Researcher: What are the two sequences?

Modeller: The target is a polyketide cyclase from Xenorhabdus, possibly one domain of it, and the binder is an 83-residue minibinder.

Target sequence: MLTLTFSTSVNAKPSHIWSHYVNFDLRKKWEVDLEYFEFEGEVKTGQYGRMVLSGMPEIRFYLANIEINKEFTDQVNLPQMGMLTFCHQILTDESHMANGIQVSVSFEPEKYLPDSQAVSFFKQVTQDLVETLSRLKAVVEKTETAKLVSVVKPIAFTAGKEA

Starting binder sequence: RADGWRRAAEIILEILAFLAARAEQYEDDEDDDEDDPSTVRRKLYQPIRVRFTFKTDDGGELELDVPYEGLPKVVRQFRRELR

A model of the two together, with the target as the first chain:
């Protein structure tokens, strides 16, 4: 089994980050190849969803672990290739001042899948994850901070004397 | 047995080298924006950590945890150790 994990710091509320995992319009801001994203029922462990990535057939995913504001883990079983697990985590520390985000991808190849095919596939699946994680960070932090810049205007005080 | 570990290490190296090549590409893209280079470079390459784990069939585990921008150096060191 191959596992690759990327993590970075983030300065945003956990619920704000969470909305970018579960809401299609928000998720496509950081998953740029996402053309369709829908849950078959409630967003909870044991349920399923569907997504379409550019140029690919529809994928049905299984929600392996859902912890609101904390973890979004889905699995895709690919016949003759194996199982992919995508674990998205929102990390908090004791300071509450710095939150992290993390994505882990695990691939369990089918029995007798040649190593060269497993490695090639894993590289293909993981090649854009750094950019994707960086985009998620930028998107969630930008909507938190950009509002402050656009609201403030200088106030000019004029003595207005016509003498 | 030793051959199994060398094969696992070669797989890990192939994946890390692929990621390292992408990491170097990001550094080149930032050189074009010099208004505030330290702030812009930090925004694009915010400290991303990479953890790679490979589990062998006999229960062995190999793990690497490094900054993403440091991958090229780690790959060069790893190649020397495989020789």
């Amino acid at each position: 089994m191959l596992t690759l994990t990327f993590s970075t710091s983030v300065n945003a509320k956990p619920s704000h980050i969470w909305s970018h995992y579960v809401n299609f319009d928000l998720r496509k801001k950081w998953e740029v190849d996402l053309e369709y994203f829908e849950f078959e029922g409630e967003v909870k462990t044991g349920q399923y969803g569907r997504m379409v990535l550019s140029g690919m057939p529809e994928i049905r995913f299984y929600l392996a672990n859902i912890e609101i504001n904390k973890e979004f883990t889905d699995q895709v079983n690919l016949p003759q290739m194996g199982m992919l697990t995508f674990c998205h985590q929102i990390l908090t520390d004791e300071s509450h001042m710095a939150n992290g985000i993390q994505v882990s991808v695990s691939f369990e190849p089918e029995k007798y899948l040649p190593d060269s095919q497993a490695v090639s596939f894993f590289k293909q699946v993981t090649q854009d994850l750094v950019e994707t994680l960086s985009r998620l960070k930028a998107v969630v932090e930008k909507t938190e901070t950009a509002k402050l810049v656009s609201v403030v205007k200088p106030i000019a005080f004029t003595a207005g004397k016509e003498a | 047995r030793a051959d199994g570990w060398r094969r696992a290490a070669e797989i890990i190296l192939e994946i890390l080298a692929f990621l390292a090549a992408r990491a170097e590409q990001y550094e080149d893209d930032e050189d074009d924006d010099e208004d505030d280079p330290s702030t812009v470079r930090r925004k694009l390459y915010q400290p991303i950590r990479v953890r790679f784990t490979f589990k062998t069939d006999d229960g062995g585990e190999l793990e690497l945890d490094v900054p993403y921008e440091g991958l090229p150096k780690v790959v060069r060191q790893f190649r020397r150790e495989l020789r």

Researcher: Where do they meet?

Modeller: At two surfaces. The binder's first strand lies along the target strand running from Met1 to Ser9. Binder Arg49, Arg51, Thr53 and Lys55 pair backbone to backbone with target Ser7, Thr5, Thr3 and Met1. The binder's first helix faces a target helix, with Ile11 and Ile15 among its greasy contacts and Arg7, Glu14 and Arg22 in salt bridges. Every structure and every verdict here is computed; no binding has been measured.

Researcher: I'm wondering whether leucine 19 to glutamine, in the binder's first helix, makes a weaker binder.

Modeller: Not weaker; the mutant is predicted to be stronger. Leu19 packs on target Leu4 and Phe6. Gln19 keeps Leu4 and its side chain hydrogen-bonds to the backbone of target Thr126. A polar side chain probably suits this spot because it can satisfy the target's backbone while still touching Leu4. Gln19 joins the incumbent.

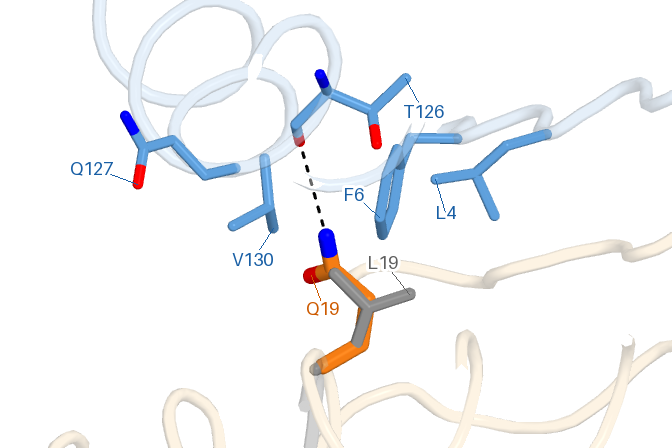
Leucine 19 to glutamine, old side chain gray, new one orange and target residues blue, including Leu4, Phe6 and Thr126. These views use one predicted model apiece and draw its polar contacts as dashes; the description keeps to bonds found in a majority of the models.

Researcher: Describe how the mutant with threonine 53 to leucine, in the middle of the pairing strand, binds compared with the incumbent.

Modeller: It is predicted to bind about as the incumbent does, which stays unchanged. Either residue pairs through its backbone with target Thr3, and Leu53 gains no packing on the target. The likely reason for the tie is that the contact here belongs to the backbone, not the side chain.

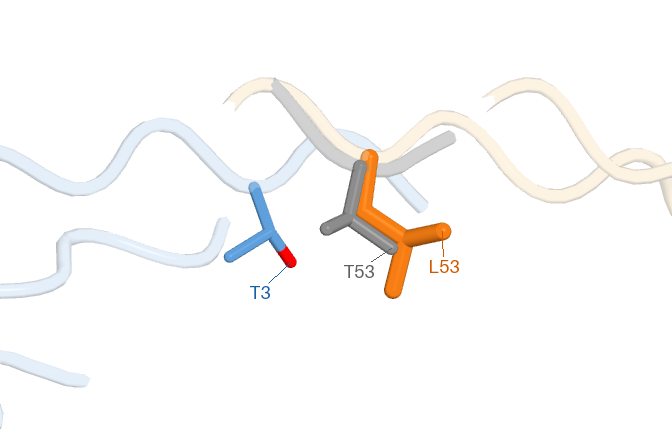
Threonine 53 to leucine, with target Thr3.

Researcher: Could arginine 49 to glutamine, at the start of that strand, give a tighter hold?

Modeller: No, the predicted hold stays similar, and Arg49 remains. The backbone pairing with target Ser7 is the same before and after. Neither side chain has a target contact of its own, so losing the positive charge probably costs little.

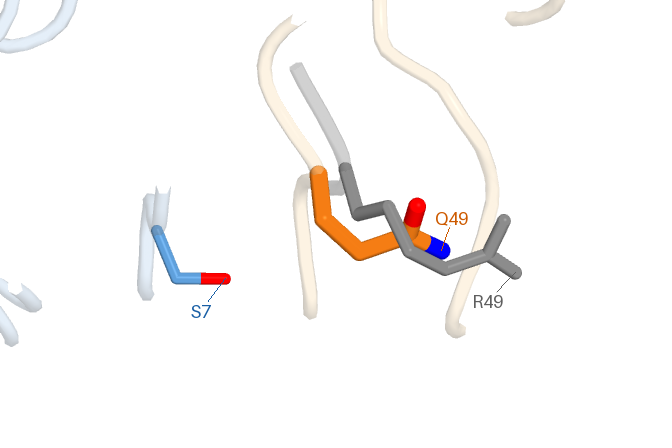
Arginine 49 to glutamine, with target Ser7.

Researcher: Would a triple mutant disrupt binding? The replacements are leucine 13 to tyrosine and tyrosine 26 to leucine in the first helix, and tyrosine 45 to phenylalanine in the second.

Modeller: No, binding looks undisturbed in the prediction, and the incumbent stands. Residue 13 has no steady target contact either way. Tyr26 only grazes target Val130 and Glu131 in this incumbent, while Leu26 packs on Glu131. Phe45 makes just a light touch on Ser9. With such small shifts, a tie is unsurprising, though the group can't show what each replacement does alone.

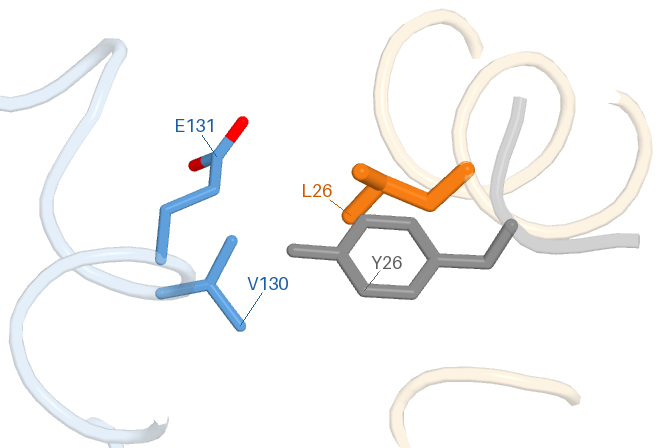
Tyrosine 26 to leucine, with target Val130 and Glu131.

Researcher: I'm wondering about another triple: glutamine 19 to methionine, isoleucine 48 to valine in the loop before the strand, and valine 50 to leucine in the strand. Is it a weaker binder?

Modeller: Yes, it is predicted to be weaker, so the incumbent keeps all its residues. Met19 packs on target Leu4 and Thr126 but loses the hydrogen bond to Thr126's backbone. Val48 holds the same contacts with Phe6 and Val130, and Leu50 adds Leu4 to Phe6. The lost hydrogen bond may matter, but the replacements came together and none can be blamed alone.

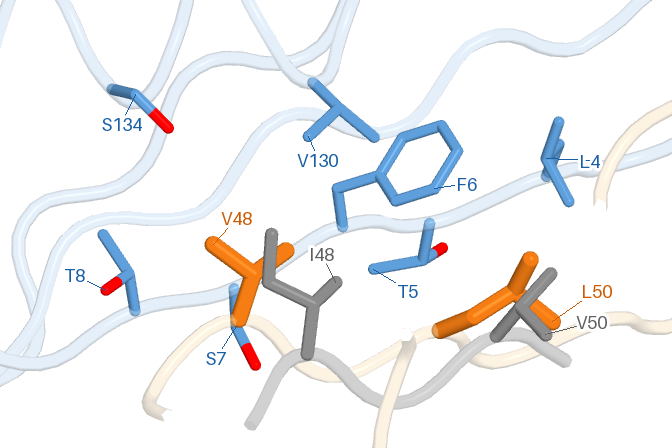
Isoleucine 48 to valine and valine 50 to leucine, with target residues including Leu4, Phe6 and Val130.

Researcher: Describe how arginine 51 to glutamine, in the strand, compares with the incumbent.

Modeller: The mutant is predicted to bind about equally well, and Arg51 stays. Both residues pair backbone to backbone with target Thr5; only the arginine side chain also packs on it. That packing seems to add little beyond the pairing.

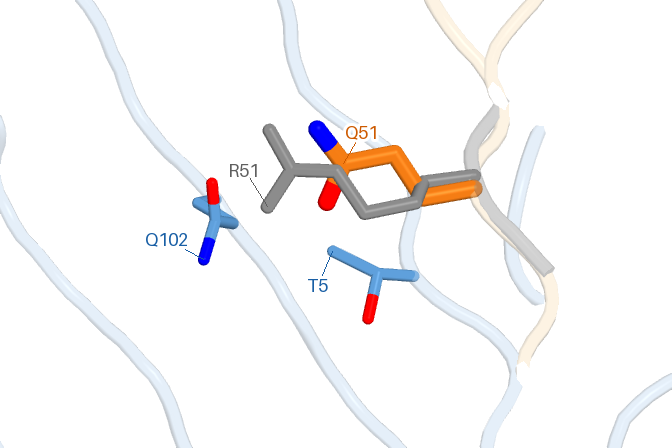
Arginine 51 to glutamine, with target Thr5 and Gln102.

Researcher: Could a triple replacement give a tighter hold: arginine 7 to isoleucine and glutamate 14 to arginine in the first helix, with arginine 49 to glutamate in the strand?

Modeller: No, the predicted hold is far looser, and the incumbent stays. In the incumbent, Arg7 forms a salt bridge with target Asp115, and Glu14 forms one with target Lys123. Isoleucine has no charge to offer Asp115, and Arg14 would set positive against positive at Lys123. That loss of charge matching is a plausible cause, but the model settles on no reliable placement for this mutant, so its contacts can't be read, nor the damage divided among the replacements.

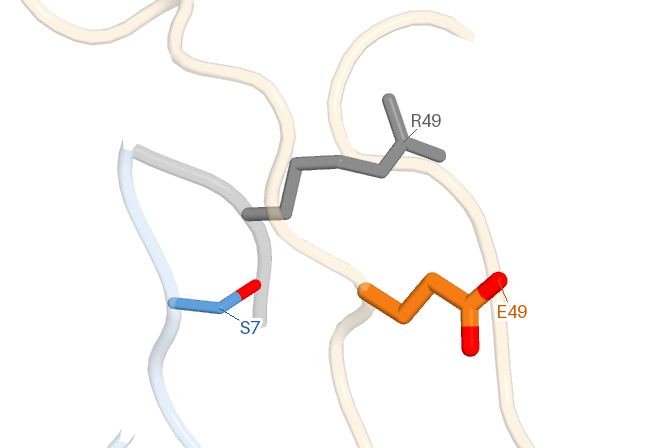
Arginine 49 to glutamate, the mutant laid onto the earlier design's pose, with target Ser7.

Researcher: Would proline 47 to glutamine, at the end of the second helix, disrupt binding?

Modeller: No, it is predicted to enhance binding. The backbone of residue 47 hydrogen-bonds to target Thr8 in both versions. Gln47 adds hydrogen bonds to Ser9 and Lys137, while nearby Leu44 now packs on Lys137 and Tyr45 on Val130. A polar side chain probably fits better among these polar target residues than proline, which has no polar group in its side chain. The incumbent now carries Gln19 and Gln47.

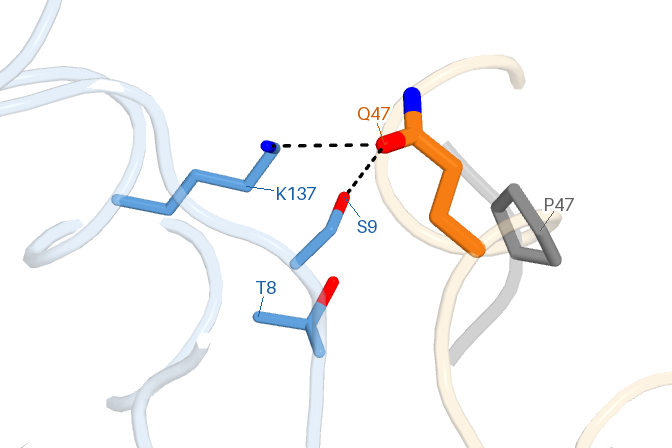
Proline 47 to glutamine, with target Thr8, Ser9 and Lys137.

Researcher: I'm wondering whether phenylalanine 54 to tyrosine, near the strand's end, makes a weaker binder.

Modeller: Not weaker, just equivalent by prediction, so Phe54 stays. Both aromatic rings pack on target Leu2. Tyrosine's extra hydroxyl finds no hydrogen bond to the target, which probably explains why nothing is gained.

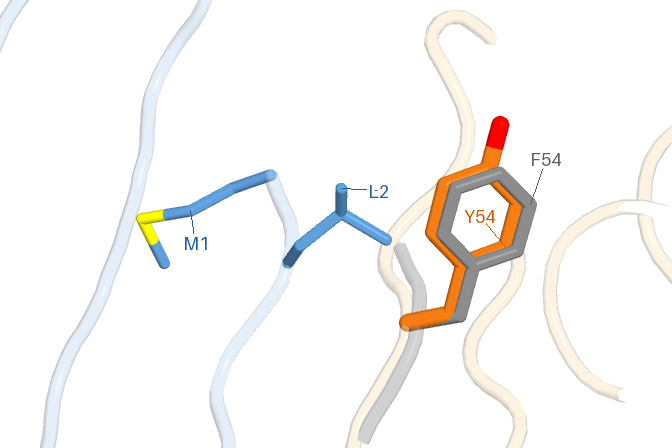
Phenylalanine 54 to tyrosine, with target Met1 and Leu2.

Researcher: Describe how this triple compares with the incumbent: phenylalanine 18 to methionine in the first helix, with arginine 49 to leucine and lysine 55 to leucine in the strand.

Modeller: It is predicted to bind more weakly, and the incumbent stays. Met18 still packs on target Lys123 and Gln127, and both leucines keep their backbone pairings, with Ser7 and Met1. Elsewhere, Gln19 gains packing on Phe6 while Phe52 loses its packing on Leu2. That loss may contribute, but the contacts don't settle which replacement is at fault.

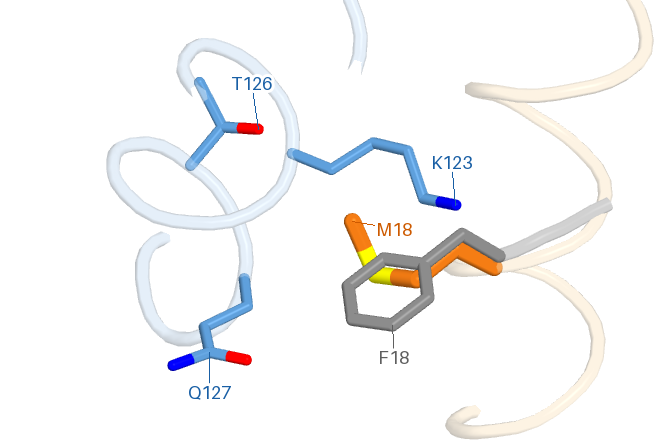
Phenylalanine 18 to methionine, with target Lys123, Thr126 and Gln127.

Researcher: Could alanine 23 to methionine, in the first helix, give a tighter hold?

Modeller: Yes, a tighter hold is predicted, though the contacts don't really explain it. Neither Ala23 nor Met23 has a steady target contact. The one gain is at a distance, where binder Arg41 forms a salt bridge with target Glu131. Met23 joins Gln19 and Gln47 in the incumbent.

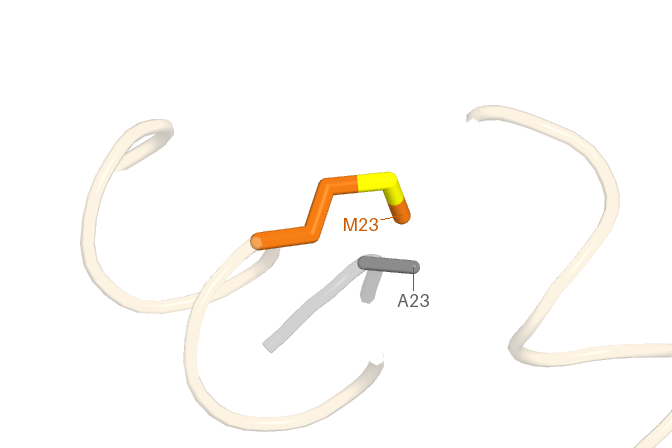
Alanine 23 to methionine, with no target residue close enough to be drawn.

Researcher: Would a triple mutant disrupt binding? It has leucine 44 to glutamate in the second helix, and valine 50 to isoleucine and phenylalanine 52 to methionine in the strand.

Modeller: No, it is predicted to enhance binding. Ile50 packs on target Leu4 as well as Phe6, where Val50 reached only Phe6. Met52 keeps Leu2, Thr3 and Leu4 and adds Phe122. Against that, Glu44 gives up Leu44's packing on Lys137 for a faint touch on Ser134, and the Arg41 salt bridge disappears. The fuller greasy contact in the strand is the likelier source of the gain, but the replacements weren't separated. All of them join the incumbent.

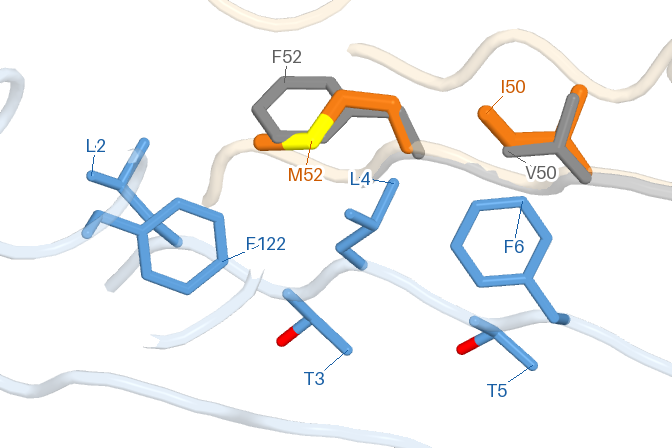
Phenylalanine 52 to methionine and valine 50 to isoleucine, with target residues including Leu2, Leu4, Phe6 and Phe122.

Researcher: I'm wondering whether tyrosine 26 to methionine, in the first helix, makes a weaker binder.

Modeller: Not weaker; it is predicted to be equivalent, and Tyr26 stays. Tyr26 hydrogen-bonds to target Glu131 and packs on it; Met26 keeps only the packing. The hydrogen bond seems to be worth little here.

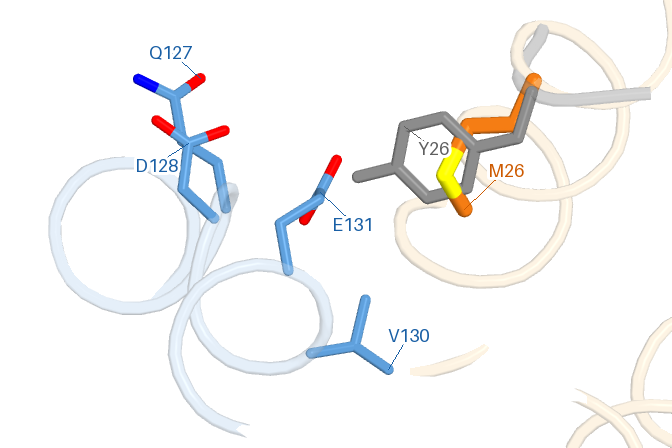
Tyrosine 26 to methionine, with target Gln127, Asp128, Val130 and Glu131.

Researcher: Describe how isoleucine 15 to methionine, midway along the first helix, compares with the incumbent.

Modeller: The mutant is predicted to bind more weakly, so Ile15 stays. Ile15 packs on target Leu2 and Phe122, while Met15 packs on Phe122 and Lys123. Glu14 gains packing on Lys123, but Met52 loses Leu2 and Thr3. The likely cost is greasy contact around Leu2.

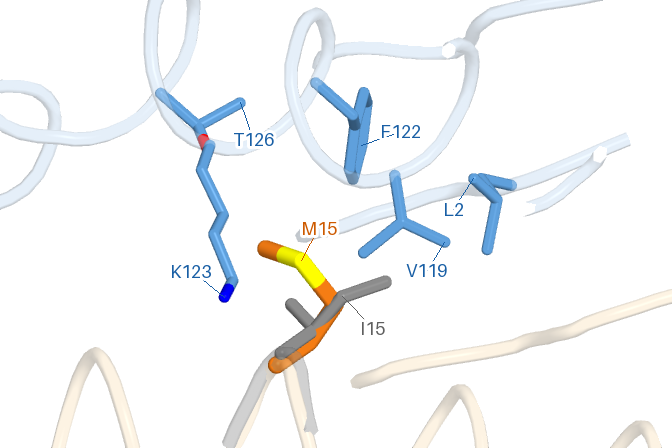
Isoleucine 15 to methionine, with target residues including Leu2, Phe122 and Lys123.

Researcher: Could this triple give a tighter hold: arginine 1 to serine at the start of the chain, isoleucine 11 to valine in the first helix, and proline 37 to alanine in the second?

Modeller: No, the predicted hold stays similar, and the incumbent is unchanged. Residue 1 has no steady target contact in either version. Val11 packs on target Val119 just as Ile11 does, and Ala37 loses only a slight touch on Ala138. The preserved packing on Val119 fits the tie.

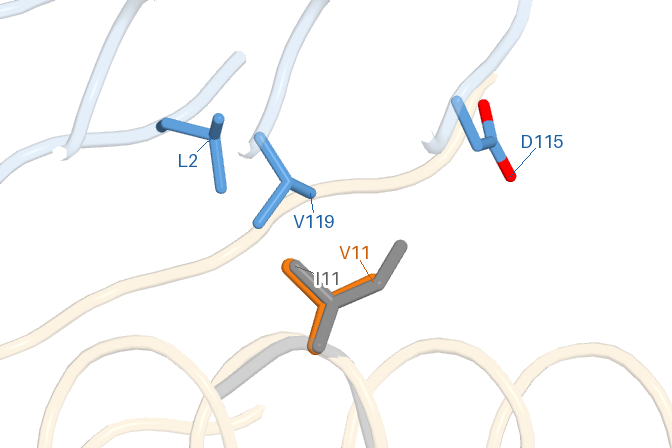
Isoleucine 11 to valine, with target Leu2, Asp115 and Val119.

Researcher: Would glutamate 44 to methionine, in the second helix, disrupt binding?

Modeller: No, binding looks undisturbed in the prediction, and Glu44 stays. Glu44 just grazes target Ser134, whereas Met44 packs on Ser134, Lys137 and Ala138. Why that added packing brings no predicted gain isn't clear from the contacts.

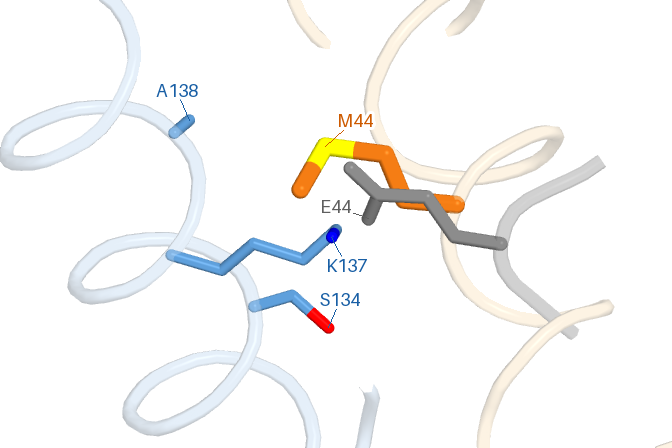
Glutamate 44 to methionine, with target Ser134, Lys137 and Ala138.

Researcher: Which design finishes best?

Modeller: The incumbent carrying Gln19, Met23, Glu44, Gln47, Ile50 and Met52. It is predicted to bind far better than the start, with a confidently modelled interface.

Final binder sequence: RADGWRRAAEIILEILAFQAARMEQYEDDEDDDEDDPSTVRRKEYQQIRIRMTFKTDDGGELELDVPYEGLPKVVRQFRRELR

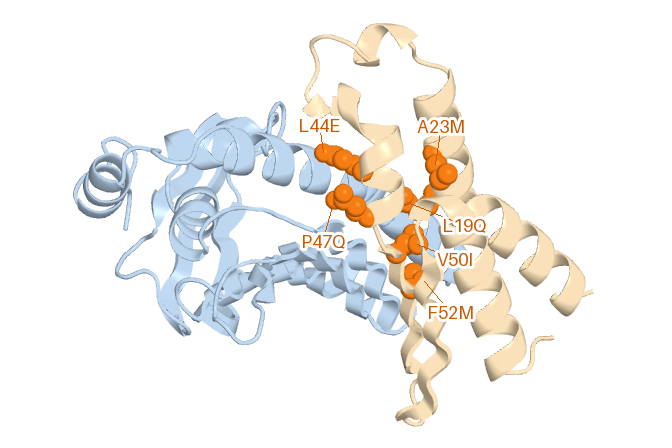
The whole final complex, target pale blue and binder pale orange, with side chains that differ from the start as orange spheres.

Researcher: What does this target want from a binder?

Modeller: The predictions favor a strand paired along target residues Met1 to Ser7, with greasy side chains at 50 and 52 reaching Leu2, Leu4, Phe6 and Phe122. Isoleucine and methionine serve there in the best design, though they were tested only together. Positions 51 and 53 tolerate a changed side chain while the backbone pairing holds, and 54 accepts either aromatic tried. Position 49 accepts glutamine; leucine and glutamate appear there only in weaker groups.

On the first helix, the predictions favor isoleucine at 15 and glutamine at 19. Position 11 needs something greasy, and valine seems to suffice. Keeping Arg7 opposite Asp115 and Glu14 opposite Lys123 looks prudent, since the mutant that lost both fared far worse, though it also changed residue 49. Position 26 is forgiving.

Near Ser9 and Lys137, glutamine at 47 is favored over proline, while 44 takes glutamate or methionine equally. Methionine at 23 helps for reasons the contacts leave open. What to avoid is mismatched charge against the target helix, and trading away the greasy contact at Leu2.